Target, a DUF5713 family protein from bacteria (possibly one domain of a longer protein): MCNFLVDKCKAIFLNVCERIEQEKPQNLDKLYAITHEATEQINDLQDEFDENDSEIETVARDCFGTTMYFIAQTYGFEDADIEELIAPRDW

Starting binder, a nanobody: EVQLVESGGGLVQPGGSLRLSCAASGRTDDILAMGWFRQAPGKGRELVASILIILDKTYYPDSVEGRFTISRDNAKRMVYLQMNSLRAEDTAVYYCAAGDSDTGLKGYRYWGQGTQVTVSS

Predicted structure:
């Protein structure tokens, strides 16, 4: 299992939480700006994910989207669209 | 499936404390988030504490920040809510909730039965 890759993704998601707490986005557009930047950082890790079999890649993709969605819901963005939260994904 | 059972609710005076417990059982390996919600009569369900398990990141809304603390004991499959400096407006039914990656992107899918907390003189 790619525990090292999971740790890198954890850091990216923790940074999303910190940015939301500091910037206090007041609308979905400002939230999406934060999550799009984080999604681009995950894109940069894609070469490391491509070294895994396709079943592992599918599970990782579901976890990333679900985690981003829980972050949005946690901070009160119940109407956030998961497709928009991770729109720039190439995974 | 995941089962959640709350305990620890009761009657307490303003300024008092209570500790709620949530026992989790079943297939808990895929749980990504756990939280405590409350619902007062005639109001919607409100998040009062959460933890994103893989991130070990906790969250509290302003209304309870500094008074409520979520914690967990992975070995016992327990999540707790320590509630201090309780106020009348904290009166509600409190629910433990959990969400996993298997539900797609639907959020908190598993819920306990609820435990009543009443803050009154």
């Amino acid at each position: 299992m790619c525990n090292f890759l999971v740790d890198k993704c954890k850091a990216i998601f923790l940074n999303v939480c910190e940015r939301i707490e500091q910037e206090k986005p007041q609308n979905l557009d400002k939230l999406y700006a934060i999550t799009h930047e984080a999604t681009e950082q995950i894109n940069d890790l894609q070469d490391e994910f491509d070294e895994n079999d396709s079943e592992i890649e599918t599970v990782a993709r579901d976890c990333f989207g679900t985690t981003m969605y829980f972050i949005a819901q946690t901070y009160g963005f119940e109407d956030a669209d998961i497709e928009e939260l991770i729109a720039p994904r190439d995974w | 499936e995941v089962q959640l059972v709350e305990s620890g609710g009761g009657l307490v005076q303003p300024g008092g404390s209570l500790r709620l417990s949530c026992a989790a059982s079943g297939r808990t390996d895929d749980i990504l988030a756990m939280g405590w919600f409350r619902q007062a009569p005639g109001k919607g369900r409100e998040l009062v504490a959460s933890i994103l398990i893989i991130l070990d990141k906790t969250y509290y809304p302003d209304s309870v920040e500094g008074r409520f603390t979520i914690s967990r004991d992975n070995a016992k499959r327990m999540v707790y809510l320590q509630m201090n400096s309780l106020r009348a407006e904290d009166t509600a039914v409190y629910y433990c909730a959990a969400g996993d990656s298997d539900t797609g992107l639907k959020g908190y899918r598993y819920w306990g039965q609820g435990t009543q907390v009443t803050v009154s003189s």

DUF stands for "domain of unknown function". Everything said here about structure and binding comes from computation; none of it has been measured in a laboratory. Binder residues are numbered sequentially along the chain, not by an antibody scheme.

The site lies mostly on target helices. At one end, K10, F13, L14 and C17 form a largely nonpolar strip with acidic E21 close by. At the other, T66, F70, I71, T74 and Y75 offer a mixed surface with aromatic F70 in its midst, and I82 sits to one side. In the starting model, the binder's L55 and K57 (CDR2) cover the first strip, with K57 also forming a salt bridge to E21. L32 and A33 (CDR1), L52 (CDR2) and Y108 (CDR3) gather around F70, Y59 (CDR2) lies against T74 and Y75, and L105 (CDR3) reaches I82.

Each design below is compared with the running best, which at first is the starting binder.

## Design 1: A33V

A33 sits in CDR1, where its small methyl side chain rests against the target's F70. The mutation replaces it with valine, which is also nonpolar but larger.

Under A33V, predicted affinity for the target goes up, and the mutation is carried forward. V33 still rests on F70, while the binder's Y108 loses its own contact there. A likely reason is that valine offers the aromatic ring more nonpolar surface than alanine can.

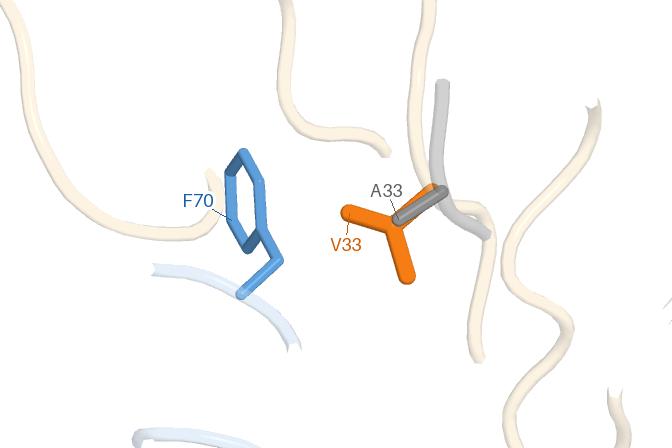
A33V in close-up, with the old side chain in gray, the new one in orange and the target's F70 in blue. Dashes in these pictures mark polar contacts in a single prediction; the discussion ignores those that don't recur across predictions.

## Design 2: V33Y

The same CDR1 position changes again, from the valine now touching F70 to tyrosine, which is much larger, aromatic and capped by a polar hydroxyl.

Once V33Y is made, the modelled interaction with the target is undermined, so V33 stays. Y33 keeps the contact with F70, but K106 in CDR3 loses its contact with the target's Y69. Perhaps tyrosine is simply too bulky for this spot.

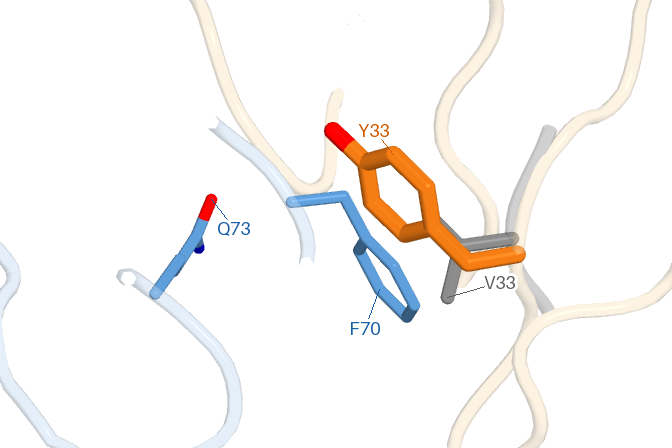
V33Y in close-up, with the target's F70 and Q73.

## Design 3: L32M/I54E

Two mutations arrive together. L32, in CDR1, lies against the target's C2, T66 and F70. I54, in CDR2, touches C2 and L5. The first becomes methionine, a longer and more flexible nonpolar residue; the second becomes glutamate, which is negatively charged.

L32M/I54E is predicted to be favorable for binding, and both mutations join the running best. M32 now contacts T66, T67 and F70, while E54 makes only slight contact with K10. Glutamate's charge may suit that lysine, but the pair was modelled together, so neither mutation can claim the gain. Some contacts also disappear, including L55 with L14.

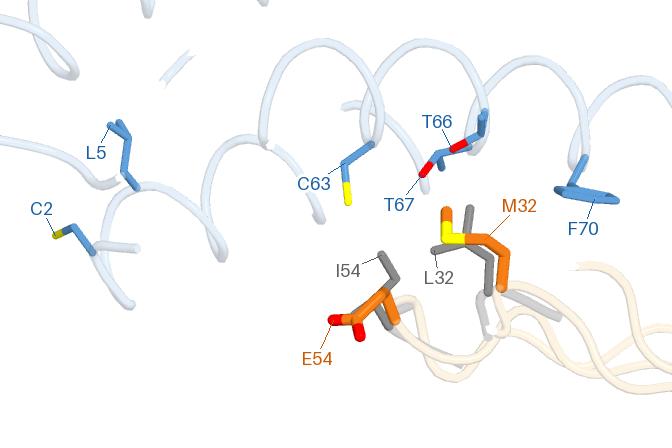
L32M/I54E in close-up, with the target's C2, L5, C63, T66, T67 and F70.

## Design 4: G107L

G107 is a CDR3 glycine with no side chain, and its backbone hydrogen-bonds to the target's Y69. The mutation gives it a leucine side chain.

The G107L variant has been scored against the running best, and its predicted binding is judged worse. The glycine is kept. L107 gains contacts with F70 and Q73, but the hydrogen bond to Y69 is gone, as is L52's contact with I71. One inference is that this spot has little room for a side chain, even one that finds nonpolar company.

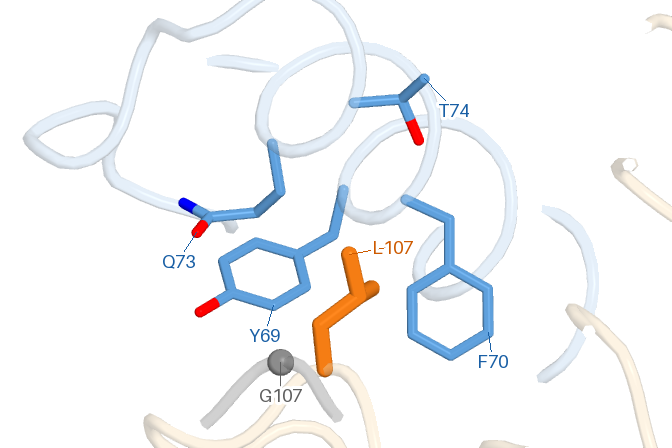
G107L in close-up, with the target's Y69, F70, Q73 and T74.

## Design 5: L52I/L55M

Both mutations are in CDR2. L52 lies against the target's F70 and I71, and L55 covers K10, F13, T67 and I71. Each is exchanged for another nonpolar residue: isoleucine, branched closer to the backbone, and unbranched methionine.

For binding to the target, L52I/L55M is predicted to be very harmful, and neither mutation is kept. I52 holds on to I71 but loses F70. M55 touches F13, L14 and I71, giving up K10 and T67. Since all four side chains are nonpolar, shape is the likelier culprit than polarity, though the model cannot say which mutation matters more.

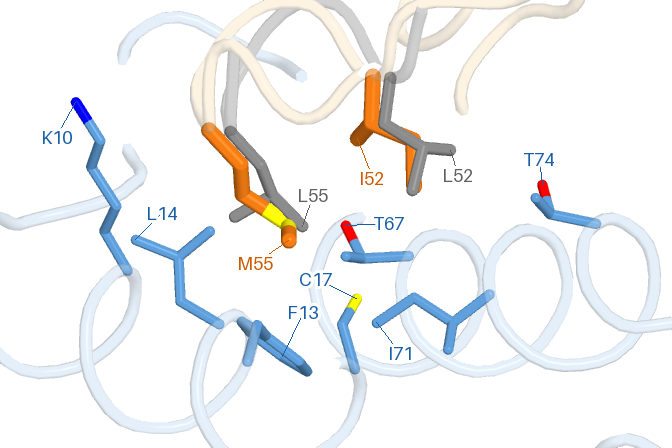
L52I/L55M in close-up, with the target's K10, F13, L14, C17, T67, I71 and T74.

## Design 6: Y59R/G99T

Y59, in CDR2, lies against the target's T74 and Y75. G99, in CDR3, makes only glancing contact with F70. Here Y59 becomes arginine, positively charged, and G99 becomes threonine.

Under Y59R/G99T, predicted affinity for the target goes down sharply, so the running best is unchanged. On paper the new contacts look attractive: R59 forms a salt bridge with E78, its side chain hydrogen-bonds to the backbone of Q73, and T99 settles against F70. Yet Y59's contact with Y75 is lost, along with G107's hydrogen bond to Y69. Losing an aromatic ring beside Y75 may cost more than the new charge pairing returns, but G99T could share the blame.

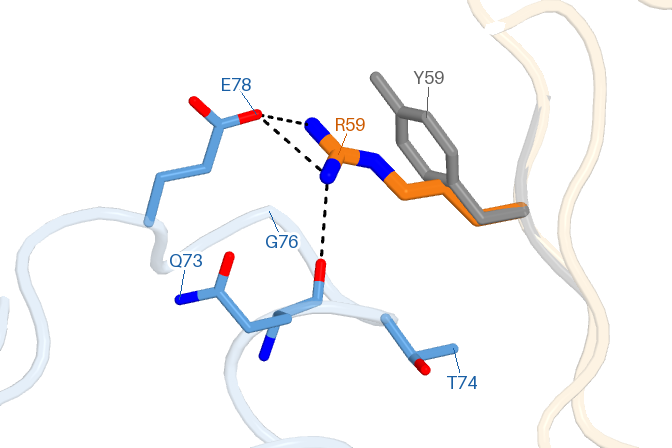
Y59R in close-up, with the old binder laid onto the new pose and the target's Q73, T74, G76 and E78.

## Design 7: L55A/G107E

L55 returns, with its contacts to the target's K10, F13, T67 and I71, and so does G107, with its backbone hydrogen bond to Y69. This time the leucine is cut back to alanine and the glycine becomes negatively charged glutamate.

Once L55A/G107E is made, the modelled interaction with the target is severely undermined, and both mutations are dropped. The model gives no dependable placement of the binder, so there are no new contacts to interpret. Alanine's loss of nonpolar surface is one plausible cause, but the two effects cannot be separated.

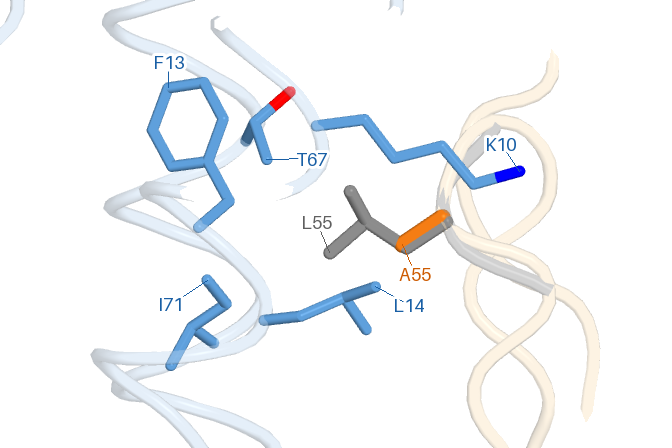
L55A in close-up, laid onto the earlier design's pose, with the target's K10, F13, L14, T67 and I71.

## Design 8: S50R

S50, in CDR2, is a small polar residue that only grazes the target's T74. The mutation makes it arginine, long and positively charged.

S50R is predicted to be strongly unfavorable for binding, so serine remains. Again the model offers no reliable arrangement from which to read contacts. The likeliest explanation is size: a long side chain is being asked to fit where a very small one sat.

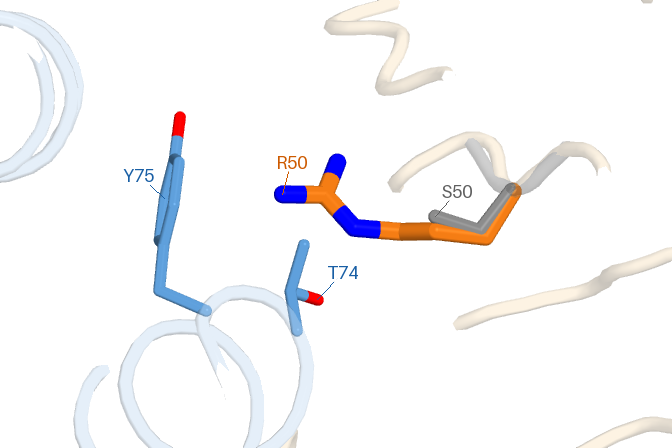
S50R in close-up, laid onto the earlier design's pose, with the target's T74 and Y75.

## Design 9: S50Y

The same serine, lightly touching T74, now becomes tyrosine: large again, but uncharged and aromatic.

The S50Y variant has been scored against the running best, and its predicted binding is judged far worse. Serine stays. Y50 does lie against T74, and K106 gains a salt bridge with E78, but the whole binder shifts on the target. Y59 loses T74 and L52 loses I71. Bulk at position 50 probably displaces neighbors that were already well placed.

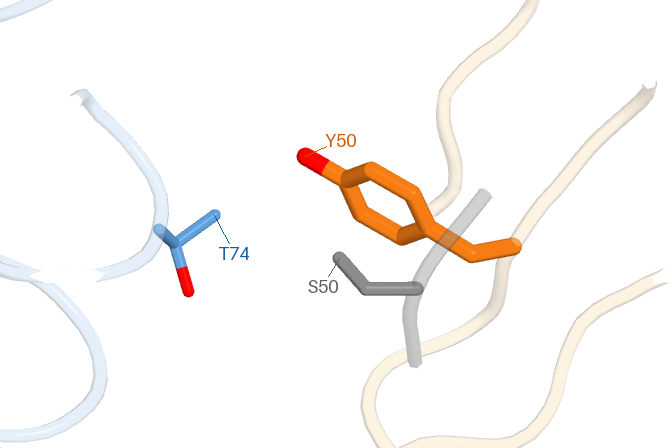
S50Y in close-up, with the target's T74.

## Design 10: Y59Q

Y59, in contact with the target's T74 and Y75, is changed on its own this time, to glutamine, which is polar, uncharged and not aromatic.

For binding to the target, Y59Q is predicted to be very harmful, and tyrosine is retained. Q59 still touches both T74 and Y75 and even adds a hydrogen bond to Y75, while G107's hydrogen bond to Y69 disappears. The local contacts therefore do not explain the size of the drop. Loss of the aromatic ring is a reasonable suspect.

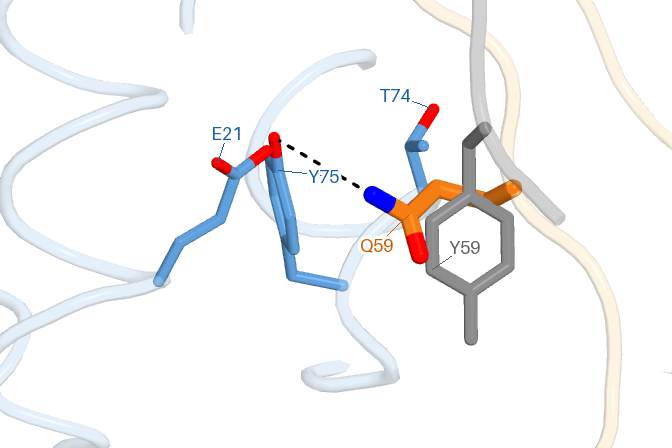
Y59Q in close-up, with the target's E21, T74 and Y75.

## Design 11: T103N/G107V

T103, in CDR3, has no lasting contact with the target; G107 has its backbone hydrogen bond to Y69. The mutations are to asparagine, another polar residue, and to valine, a compact nonpolar one.

Under T103N/G107V, predicted affinity for the target goes down, and neither mutation is kept. N103 is as detached as T103 was. V107 touches F70 and Q73 but gives up the hydrogen bond to Y69. The pattern resembles G107L, so crowding at 107 is the probable reason, although the mutations were not tested apart.

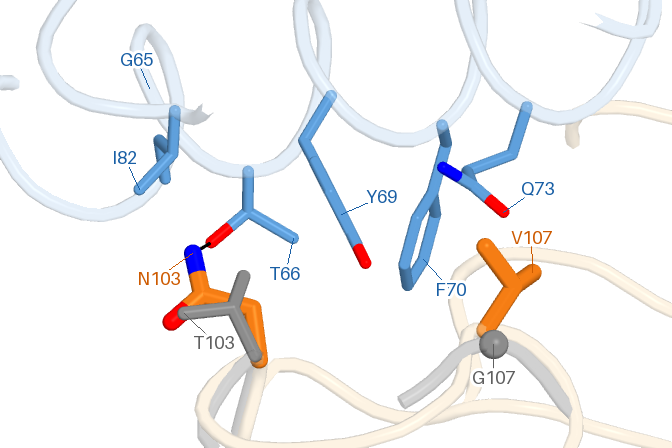
T103N/G107V in close-up, with the target's G65, T66, Y69, F70, Q73 and I82.

## Design 12: T103H

T103, still without a lasting partner on the target, is changed alone to histidine, a larger ring-bearing residue.

Once T103H is made, the predicted interaction with the target is preserved much as in the running best, which stays as it was. H103 finds no lasting contact either, though nearby L105 gains one with F70. A side chain that sits away from the target would be expected to matter little.

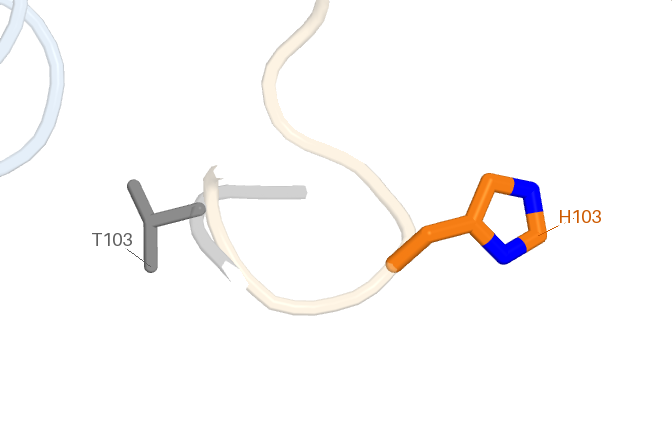
T103H in close-up, with the old binder laid onto the new pose and no target residue near enough to be drawn.

## Design 13: L52S/G99W

L52 rests against the target's F70 and I71, and G99 lightly touches F70. Leucine becomes serine, small and polar, while glycine becomes tryptophan, the bulkiest residue of all.

L52S/G99W is predicted to be strongly unfavorable for binding, and both mutations are set aside. No trustworthy placement emerges, so new contacts cannot be described. Serine would remove nonpolar surface facing F70 and I71, and tryptophan would add great bulk nearby; either or both could be responsible.

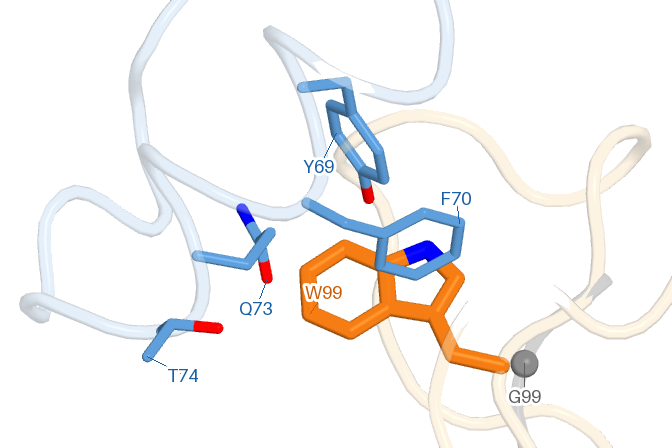
G99W in close-up, laid onto the earlier design's pose, with the target's Y69, F70, Q73 and T74.

## Design 14: G107F

G107, hydrogen-bonded through its backbone to the target's Y69, now takes on phenylalanine, a large aromatic side chain.

The G107F variant has been scored against the running best, and its predicted binding is judged far worse. Glycine holds its place. The model cannot settle on a dependable arrangement, so contacts offer no explanation. Size remains the simplest inference.

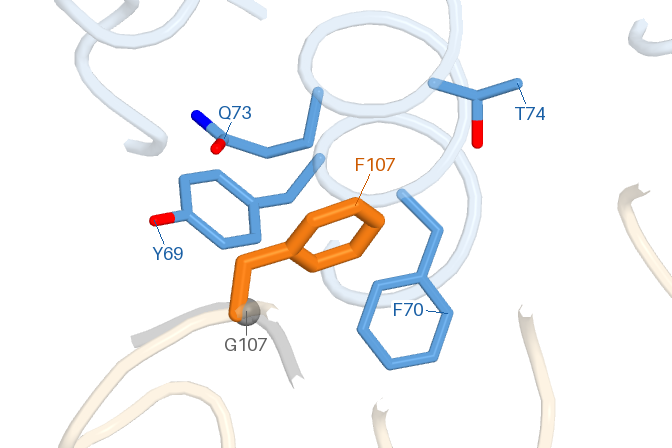
G107F in close-up, with the target's Y69, F70, Q73 and T74.

## Design 15: K57R

K57, in CDR2, lies against the target's L14 and C17 and forms a salt bridge with E21. Arginine keeps the positive charge but carries it on a larger, flatter group.

For binding to the target, K57R is predicted to be beneficial, and it joins the running best. R57 keeps every one of K57's contacts, including the salt bridge. Elsewhere, V33 gains T74, F37 gains E78, and S50's side chain hydrogen-bonds to the backbone of T74, while M32 lets go of T66 and T67. Arginine's broader charged group may suit E21 better, but the contact at 57 itself looks unchanged.

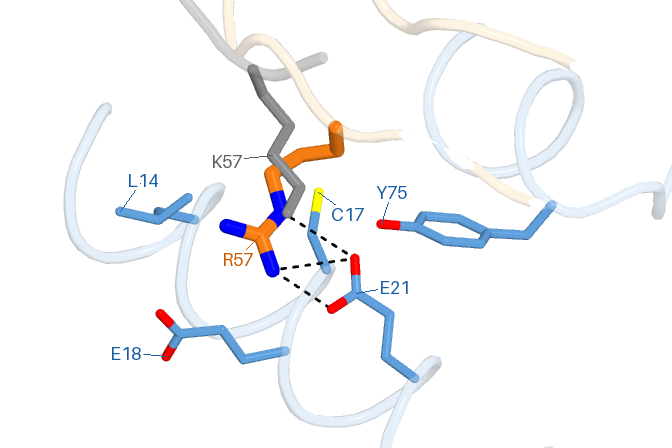
K57R in close-up, with the target's L14, C17, E18, E21 and Y75.

## Design 16: G107Y

G107 and its backbone hydrogen bond to Y69 are revisited with tyrosine, aromatic like phenylalanine but with a polar hydroxyl.

Under G107Y, predicted affinity for the target goes down sharply, so glycine stays. Here the backbone hydrogen bond to Y69 survives, which means its loss cannot be the whole story at this position. Contacts vanish elsewhere: V33 with T74, F37 with E78, and L52 with F70. That fits the idea that a side chain at 107 crowds the interface.

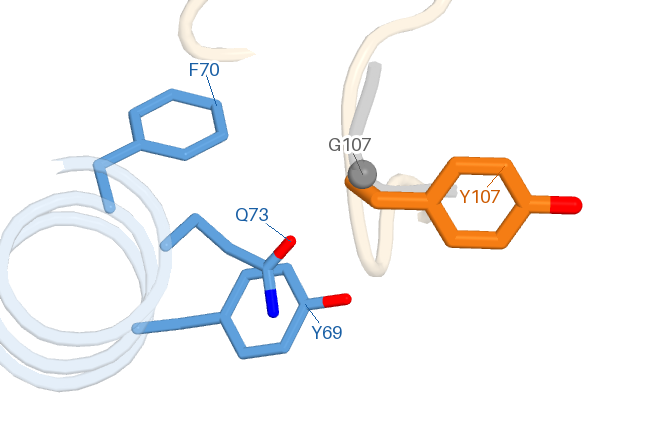
G107Y in close-up, with the target's Y69, F70 and Q73.

## Design 17: R57V/Y108L

R57 touches the target's L14 and C17 and bridges to E21. Y108, in CDR3, now only brushes Q73 and T74. The mutations replace them with valine and leucine, both nonpolar and uncharged.

Once R57V/Y108L is made, the modelled interaction with the target is undermined, and the running best stands. V57 touches C17 and Y75 but has no charge to pair with E21, and L108 still only grazes Q73. The lost salt bridge is the likeliest cause, though Y108L may contribute.

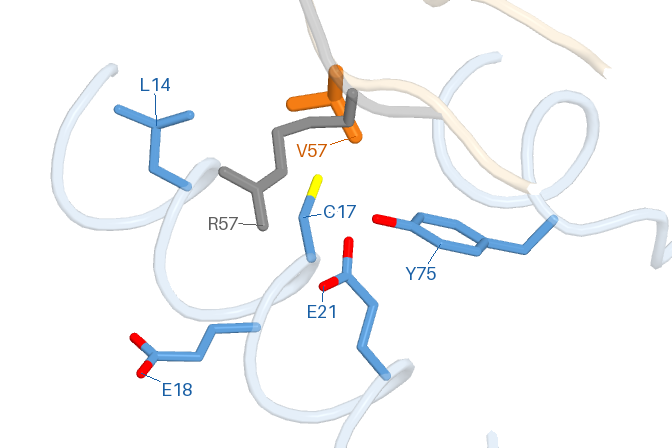
R57V in close-up, with the target's L14, C17, E18, E21 and Y75.

## The overall best

The best design carries L32M, A33V, I54E and K57R, and is predicted to bind far better than the starting binder.

Its sequence: EVQLVESGGGLVQPGGSLRLSCAASGRTDDIMVMGWFRQAPGKGRELVASILIELDRTYYPDSVEGRFTISRDNAKRMVYLQMNSLRAEDTAVYYCAAGDSDTGLKGYRYWGQGTQVTVSS

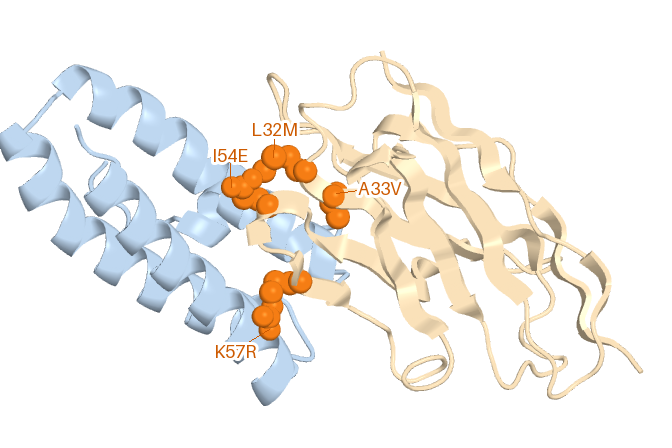
The whole complex, with the target in pale blue, the binder in pale orange and the side chains that differ from the start shown as orange spheres.

## What this target wants from a binder

The predictions favor a nonpolar center around the target's F70, framed by one charged contact and one aromatic one. At position 33, a mid-sized nonpolar side chain is preferred: valine scores above both alanine and tyrosine. Methionine at 32 and glutamate at 54 are favored as a pair, with their separate shares unknown.

Leucines at 52 and 55 cover F70, I71, K10 and F13. Every replacement tried there was predicted to do great harm, but always alongside another mutation, so keeping them is sensible rather than proven. Position 57 favors a positive charge facing E21, arginine over lysine; the uncharged valine fared worse, though in company with Y108L. Position 59 favors tyrosine against T74 and Y75. Glutamine alone was far worse despite keeping those contacts, which suggests that the aromatic ring itself matters.

The clearest thing to avoid is bulk where the binder is small. Serine at 50 tolerated neither arginine nor tyrosine. Glycine at 107 did poorly with every side chain tried, whether or not its backbone hydrogen bond to Y69 survived. Glycine at 99 is best left alone too, though it was never tested by itself. Position 103 sits away from the target, and changing it to histidine made little predicted difference.

A broader lesson is that new contacts are not the same as better predicted binding. Several designs gained a hydrogen bond, a salt bridge or more nonpolar contact and still fell behind, so a mutation is best judged by what it does to the whole interface.